Designing a minibinder against a MerR family regulator

The starting design is a 66-residue helical minibinder that rests its second and third helices against a MerR family transcriptional regulator from Geoglobus acetivorans. The target sequence may represent just one domain of that protein.

Target: MSTNDKRREYYSISELAEELDVSTRTIRYYEEIGLLNPQRTPGNHRIFTKRDRARLKLILRGKRLGFTLEEIKQILDMYDVSEPEQIRFTLKLAHEKLREIEDKLEDLKIMKAELEDLIERLNERLTALEGQTQKRNSVKA

Starting design: DDEEAEELEEELEELLEEASRESEPLRRVAGHGRFLVNFMGVSDAEDYEDALAYVEELVEEARARQ

A model of the two together, with the target as the first chain:
């Protein structure tokens, strides 16, 4: 019987980690740096609400896009500015990340071409060496 | 599915509009909530349910400070 049905109001750290495919160590770290603030049971175990789950999803979204944890905290906690100001701030960060990604794609393209060239050269040499071995064997046989 | 997602989207919009009309602090919170919905990239009912839960808490916390 699944315990993740429609009555779930709270999550353990293990349940949250499994559902969002993140380690429990990562969740603890996000709490340590103030990105998450779960409640504690009387037994001193962390308990996460649907809000905490949604916030973790937002954090992981930001990480996937390449933002730093500090940038993510700013984005998520930006209550005191207008929506256009928040959008402009996030757009600036997003354009910086996009530029970084474009640079990495170019570097990978160059690396791919260099590896393809190496593979071709090594195959040509191997073919030549195998041809030399074949000639010797046919003469002796 | 599409119908469930549409219903949740309507509920979220009603919450944001109500908060926007209550006070200037809540209008800012509502604007922040709209931004987070776009940042989350909501596309299905589960996404809207998560967004609604998060925005409801933001608004409730802000109301408690009024």
């Amino acid at each position: 019987m699944s315990t993740n049905d429609k009555r779930r109001e709270y999550y353990s750290i293990s349940e949250l980690a499994e559902e969002l495919d993140v380690s429990t160590r990562t969740i603890r770290y996000y709490e340590e740096i103030g990105l998450l603030n779960p409640q504690r049971t009387p037994g001193n175990h962390r308990i996460f609400t649907k809000r905490d789950r949604a916030r973790l999803k937002l954090i992981l979204r930001g990480k996937r896009l390449g933002f730093t944890l500090e940038e993510i905290k700013q984005i998520l906690d930006m209550y005191d500015v207008s929506e256009p100001e928040q959008i402009r701030f996030t757009l600036k960060l997003a354009h910086e990340k996009l530029r970084e990604i474009e640079d990495k794609l170019e570097d990978l393209k160059i690396m791919k071409a260099e590896l393809e060239d190496l593979i071709e050269r090594l195959n040509e040499r191997l073919t030549a060496l195998e041809g030399q071995t074949q000639k010797r064997n046919s003469v002796k046989a | 599915d599409d119908e469930e997602a549409e219903e949740l989207e309507e509920e979220l919009e009603e919450l944001l509009e109500e908060a926007s009309r209550e006070s200037e602090p809540l209008r800012r919170v509502a604007g922040h909530g709209r931004f987070l919905v776009n940042f989350m990239g909501v596309s299905d009912a589960e996404d809207y349910e998560d967004a609604l839960a998060y925005v409801e808490e933001l608004v409730e916390e802000a109301r408690a400070r009024q």

On the binder's helix 2, F35 and F39 meet a largely hydrophobic patch around target I75, while R28 and H32 form hydrogen bonds to the backbone of a target loop. On helix 3, Y54 lies across target R51, A54, R55 and L58, and acidic side chains pair with target K50, R51, R53 and K57. All structures and binding effects described here are computed predictions, not measurements.

Each step makes two substitutions in the binder and is compared with the template, the best design up to that point.

1. What happens with E to R at position 9 and V to L at position 37? The pair is predicted to improve binding and becomes the template. Neither position holds a lasting contact with the target, before or after. Elsewhere, binder E46 gains a salt bridge to target K57, and binder L36 leaves target L76. Any benefit is probably indirect and cannot be assigned to either substitution.

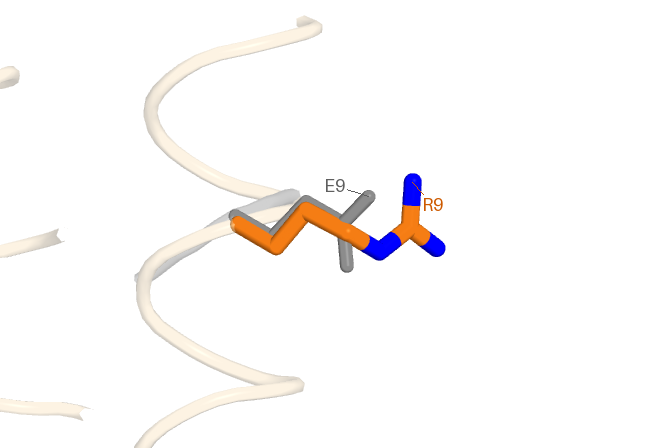
E to R at position 9 has no target residue near enough to draw; close-ups show old side chains in gray, new ones in orange and target residues in blue. In every panel, a dashed line is a polar contact in that particular model; some don't hold up in repeat predictions, and the text doesn't count them.

2. How does the design respond to E to Y at position 57 and E to F at position 60? Predicted binding is about the same, so the template stays. Binder Y57 rests against target R51 as the glutamate did, and position 60 remains out of contact. These helix 3 sites appear to accept aromatic rings without profiting from them.

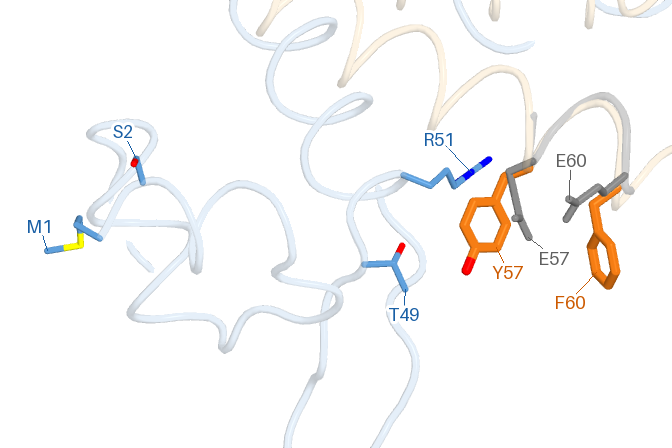
E to Y at position 57 and E to F at position 60, with target M1, S2, T49 and R51.

3. What follows from R to G at position 28 and E to R at position 49? They are predicted to impair binding and are dropped. Glycine has no side chain to replace the hydrogen bond from binder R28 to the backbone of target D80. Binder R49 loses the glutamate's contact with target R7 and brings positive charge toward a basic surface. Either change could be responsible.

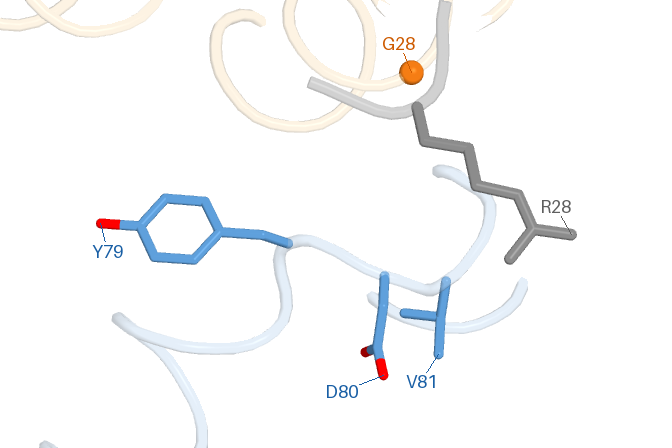
R to G at position 28, with target Y79, D80 and V81.

4. Next, what about F to R at position 35 and D to W at position 50? This variant is predicted to impair binding severely and is discarded. It cannot be placed reliably on the target, so its contacts are unknown. In the template, binder F35 nestles among target I75, Q86, I87 and T90, and binder D50 forms salt bridges with target R53 and K57. A charge in the first site and a bulky, neutral ring in the second are both plausible mismatches.

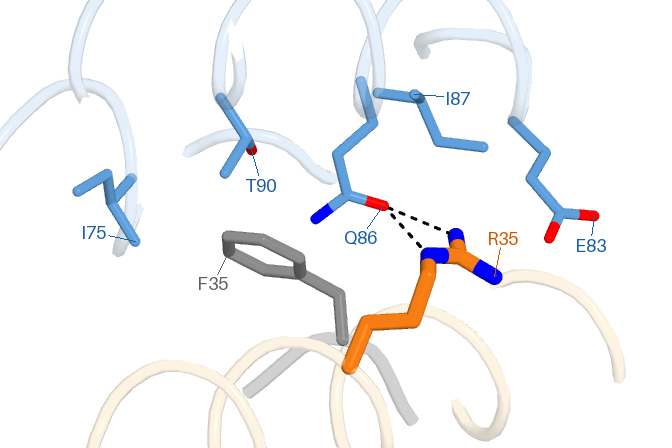
F to R at position 35, with target I75, E83, Q86, I87 and T90.

5. What is the effect of E to D at position 46 and E to S at position 49? Together they are predicted to improve binding, giving a new template. The shorter binder D46 gives up salt bridges to target R53 and K57, only grazing the latter, but it also escapes the like charge of target E19. Binder S49 trades contact with target R7 for a hydrogen bond to target K50. Less repulsion and the new bond may outweigh the lost salt bridges.

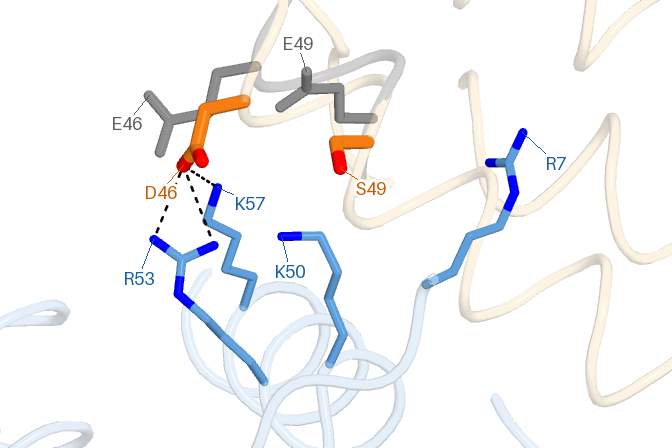
E to D at position 46 and E to S at position 49, with target R7, K50, R53 and K57.

6. How do G to K at position 31 and R to H at position 34 fare? They are predicted to impair binding sharply, with no trustworthy placement of the binder, and are set aside. In the template, both positions brush target E83, and binder G31 also skims target Q86. Lysine might seem a natural partner for E83, but there may be no room for it where glycine sits. Losing the arginine's charge could also matter.

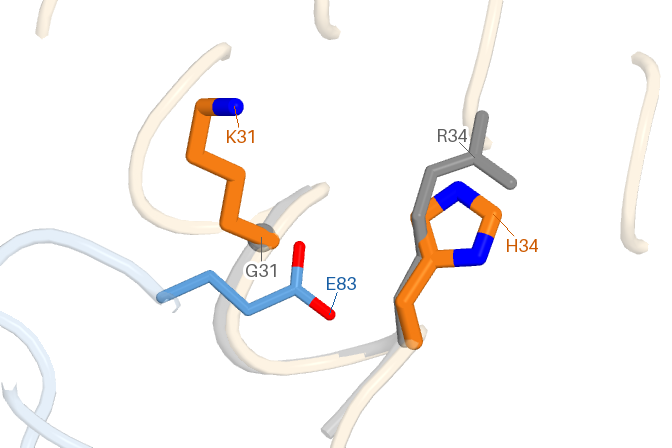
G to K at position 31 and R to H at position 34, laid onto the earlier design's pose, with target E83.

7. What comes of F to L at position 39 and E to R at position 56? The substitutions are predicted to impair binding, and the template stands. Binder F39 fits among target L58, G62, F67, I75 and T90. Leucine keeps the backbone hydrogen bond to target R61 but loses that packing, suggesting that hydrophobicity alone is not enough. Binder R56 also forfeits a salt bridge to target R7, and binder R28 and D47 lose their bonds to the target.

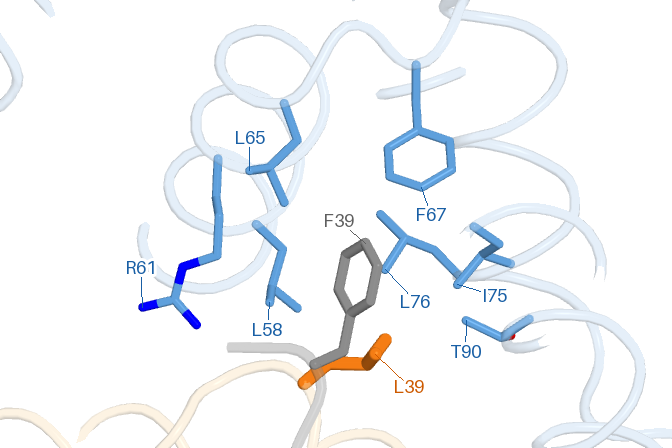
F to L at position 39, with target L58, R61, F67, I75 and their neighbors.

8. And F to T at position 39 with E to A at position 57? This pair is predicted to impair binding and is not kept. The small, polar threonine retains none of the phenylalanine's contacts, whereas binder A57 still touches target R51. The vacated hydrophobic pocket is the likelier cause.

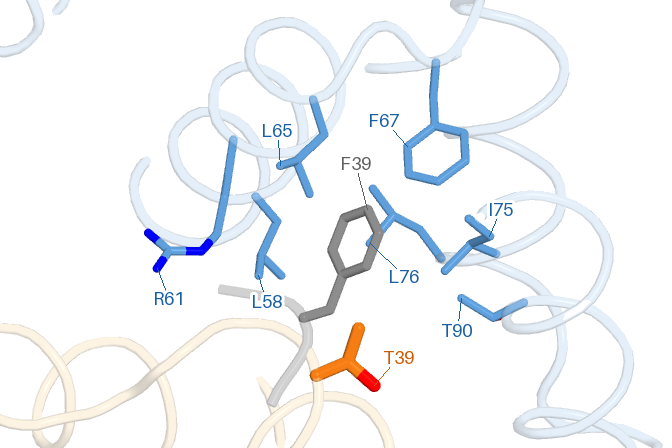
F to T at position 39, with target L58, R61, F67, I75 and their neighbors.

9. What do M to F at position 40 and D to E at position 46 do? They are predicted to impair binding, leaving the template in place. Binder F40 keeps the methionine's contact with target L58 and adds a backbone hydrogen bond to target R61. Binder E46 regains its salt bridge to target R53. Binder L36 slips off target L76, but that also happens in step 1, so the contacts offer no clear explanation.

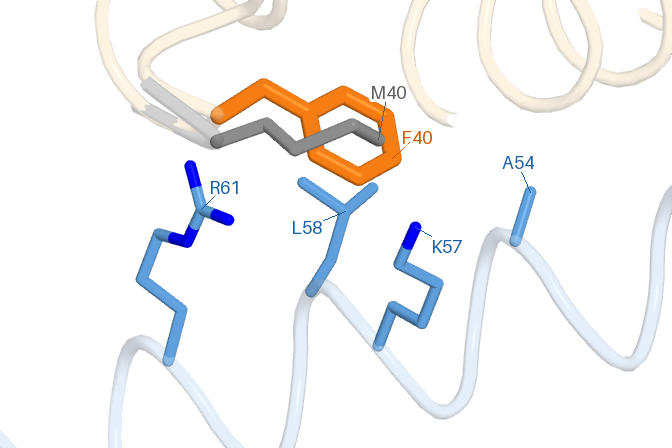
M to F at position 40, with target A54, K57, L58 and R61.

10. Where does F to L at position 39 lead alongside A to E at position 53? The combination is predicted to impair binding greatly and is rejected. Binder L39 again keeps only the backbone bond to target R61. Binder E53 lies against target K50, as the alanine did, without forming a salt bridge. The larger setback than in step 7 hints that glutamate fits poorly here, though it is never tried alone.

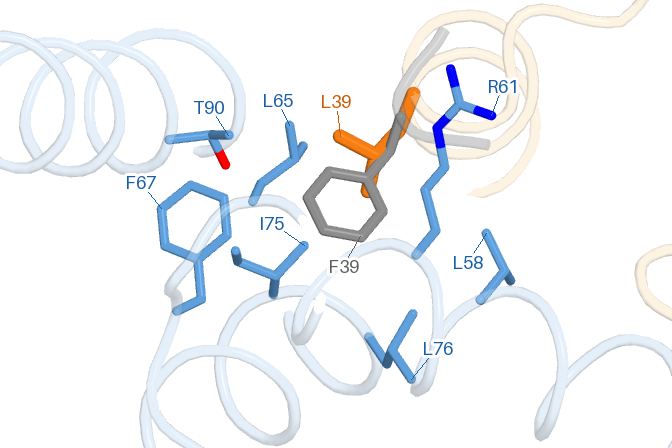
F to L at position 39, with target L58, R61, F67, I75 and their neighbors.

11. What results from F to W at position 39 and Y to L at position 54? They are predicted to impair binding heavily and are not carried forward. Binder W39 occupies the pocket and reaches target L76, but exchanges the backbone bond to target R61 for a hydrogen bond to the backbone of target L58. Binder L54 keeps contact with target R51 while losing A54, L58 and the hydrogen bond to R55. An oversized ring, the missing tyrosine or both could be at fault.

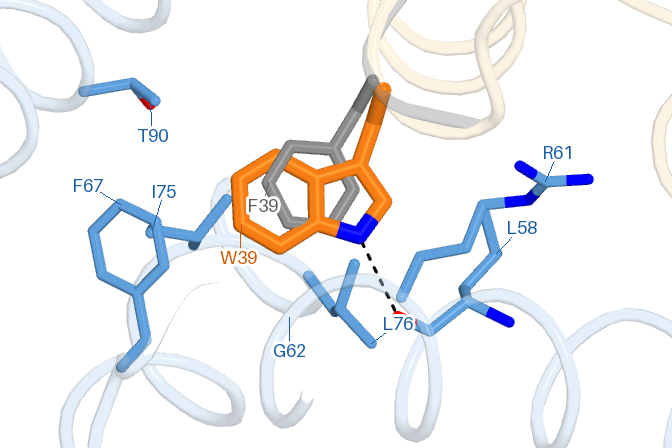
F to W at position 39, with target L58, R61, G62, F67, I75, L76 and T90.

12. How about D to E at position 47 and S to R at position 49? These are predicted to impair binding, so the template is unchanged. Binder E47 keeps its charge yet loses the salt bridge to target K57, suggesting that length matters. Binder R49 loses the hydrogen bond to target K50, which may repel it. Binder F39 also draws away from target G62 and F67.

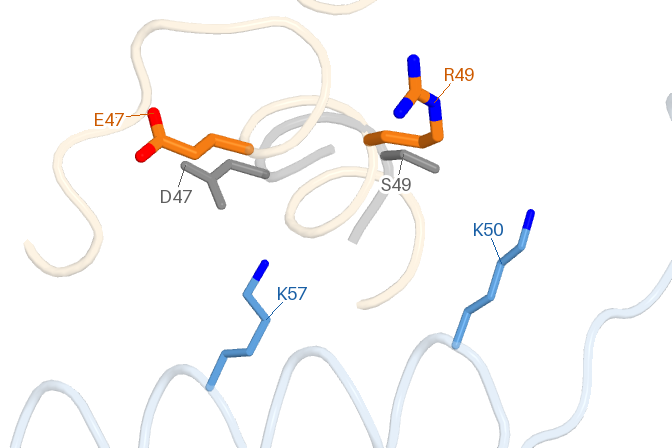
D to E at position 47 and S to R at position 49, with target K50 and K57.

13. What changes with R to N at position 28 and F to N at position 39? The variant is predicted to impair binding and is dropped. Binder N28 touches target D80 and V81 but lacks the arginine's hydrogen bond to the backbone. Binder N39 loses every contact of the phenylalanine, as might be expected of a small polar group facing a hydrophobic pocket.

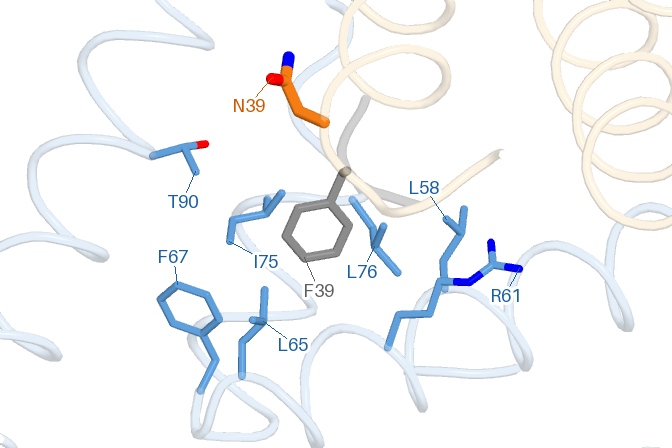
F to N at position 39, with target L58, R61, F67, I75 and their neighbors.

14. What follows L to F at position 8 and A to L at position 51? The pair is predicted to improve binding and becomes the template. Position 8, on helix 1, stays out of contact. Binder L51 now lightly touches target A54, and binder R28 gains contact with target V81. The larger hydrophobic side chains may brace the binder's own helices, but these modest contact changes do not settle the cause.

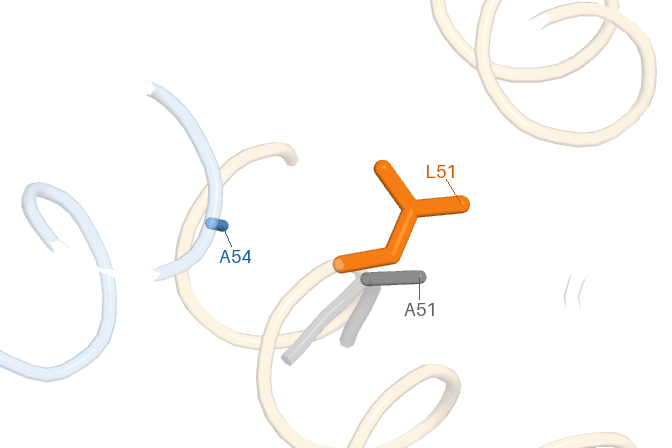
A to L at position 51, with target A54.

15. How does Y to L at position 54 behave with E to V at position 61? Predicted binding is essentially unchanged, and the template stays. Binder L54 touches target R51 and A54 but gives up R55 and L58, while binder V61 loses a faint contact with target R51. New contacts from binder M40 to target A54 and binder D50 to target R53 may compensate. Tyrosine is thus dispensable in this setting, which casts more suspicion on the tryptophan of step 11, although the templates differ.

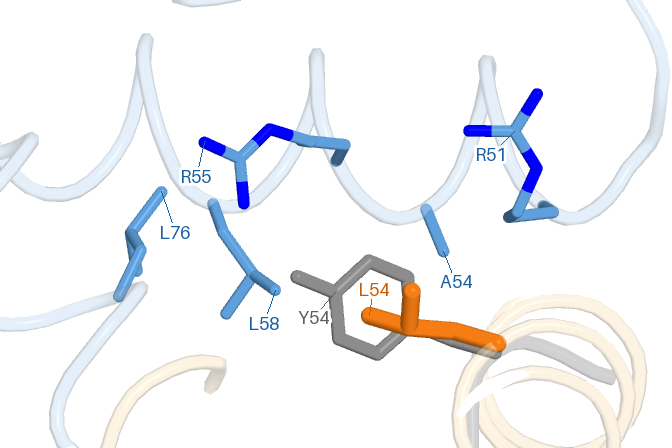
Y to L at position 54, with target R51, A54, R55, L58 and L76.

16. What about H to Y at position 32 and M to L at position 40? Binding is predicted to hold about level, so the template is retained. Like the histidine, binder Y32 lies against target L76, M78 and Y79 and bonds to the L76 backbone, though it loses hydrogen bonds to M78 and Q86. Binder L40 preserves contact with target K57 and L58 and adds a backbone bond to target R61. Gains and losses may roughly cancel.

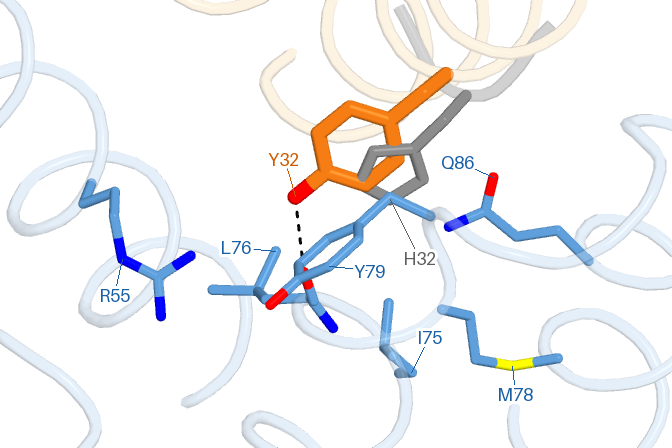
H to Y at position 32, with target R55, I75, L76, M78, Y79 and Q86.

17. What is the result of H to V at position 32 and E to Q at position 57? They are predicted to impair binding drastically and are discarded; the binder's placement is too uncertain to read contacts from. Valine lacks the ring and hydrogen-bonding groups with which binder H32 engages the target loop. Glutamine cannot keep binder E57's salt bridge to target R51. Since a neutral residue at position 57 is tolerated in step 2, valine is the stronger suspect.

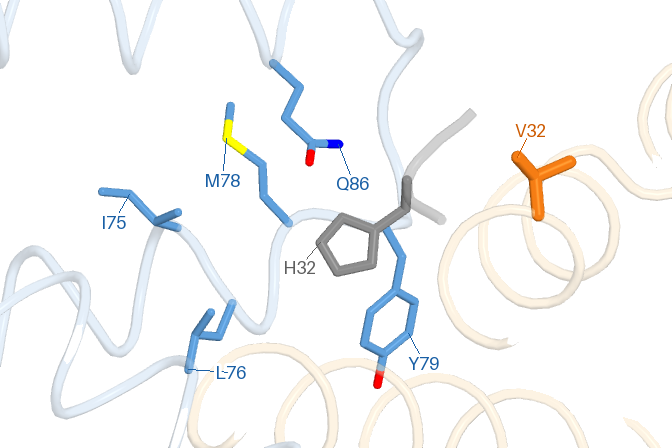
H to V at position 32, laid onto the earlier design's pose, with target I75, L76, M78, Y79 and Q86.

The best design overall is the template from step 14, which carries the substitutions of steps 1, 5 and 14. It is predicted to bind far better than the starting design, and its interface is modelled with confidence.

Final design: DDEEAEEFREELEELLEEASRESEPLRRVAGHGRFLLNFMGVSDADDYSDLLAYVEELVEEARARQ

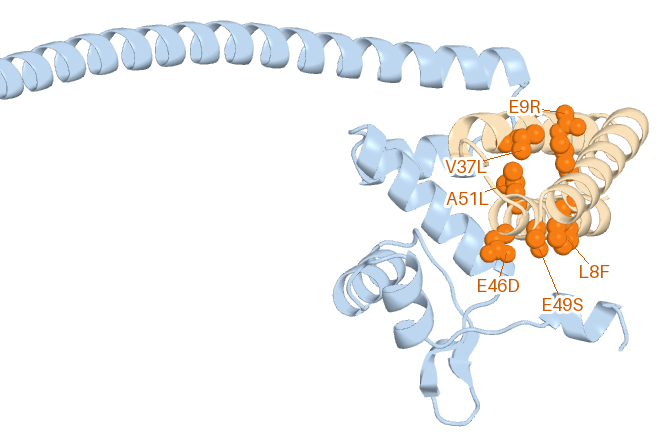
The whole final complex, with the target in pale blue, the binder in pale orange and side chains that differ from the start as orange spheres.

Because substitutions come in pairs, the preferences of single positions remain inferences. On binder helix 2, the predictions favor phenylalanine at position 39, in the pocket formed by target L58, G62, F67 and I75, and at position 35, against target I75 and I87. Position 32 suits a ring that can hydrogen bond to the target loop, either histidine or tyrosine. Position 28 suits an arginine that reaches the backbone of target D80, and position 40 accepts methionine or leucine beside target L58.

On binder helix 3, the predictions favor short acidic or polar side chains facing target K50, R53 and K57: aspartate at positions 46, 47 and 50 and serine at 49. Binder Y54 and E57 cover target R51, though both appear replaceable. The favored designs also carry F8, R9, L37 and L51, binder residues that touch the target little or not at all.

The predictions argue against leucine, tryptophan or small polar residues at binder position 39, arginine at 35 or 49, tryptophan at 50 and valine at 32. They also favor leaving binder G31 and A53 small and R34 in place, and keeping an acidic side chain at position 46 clear of target E19.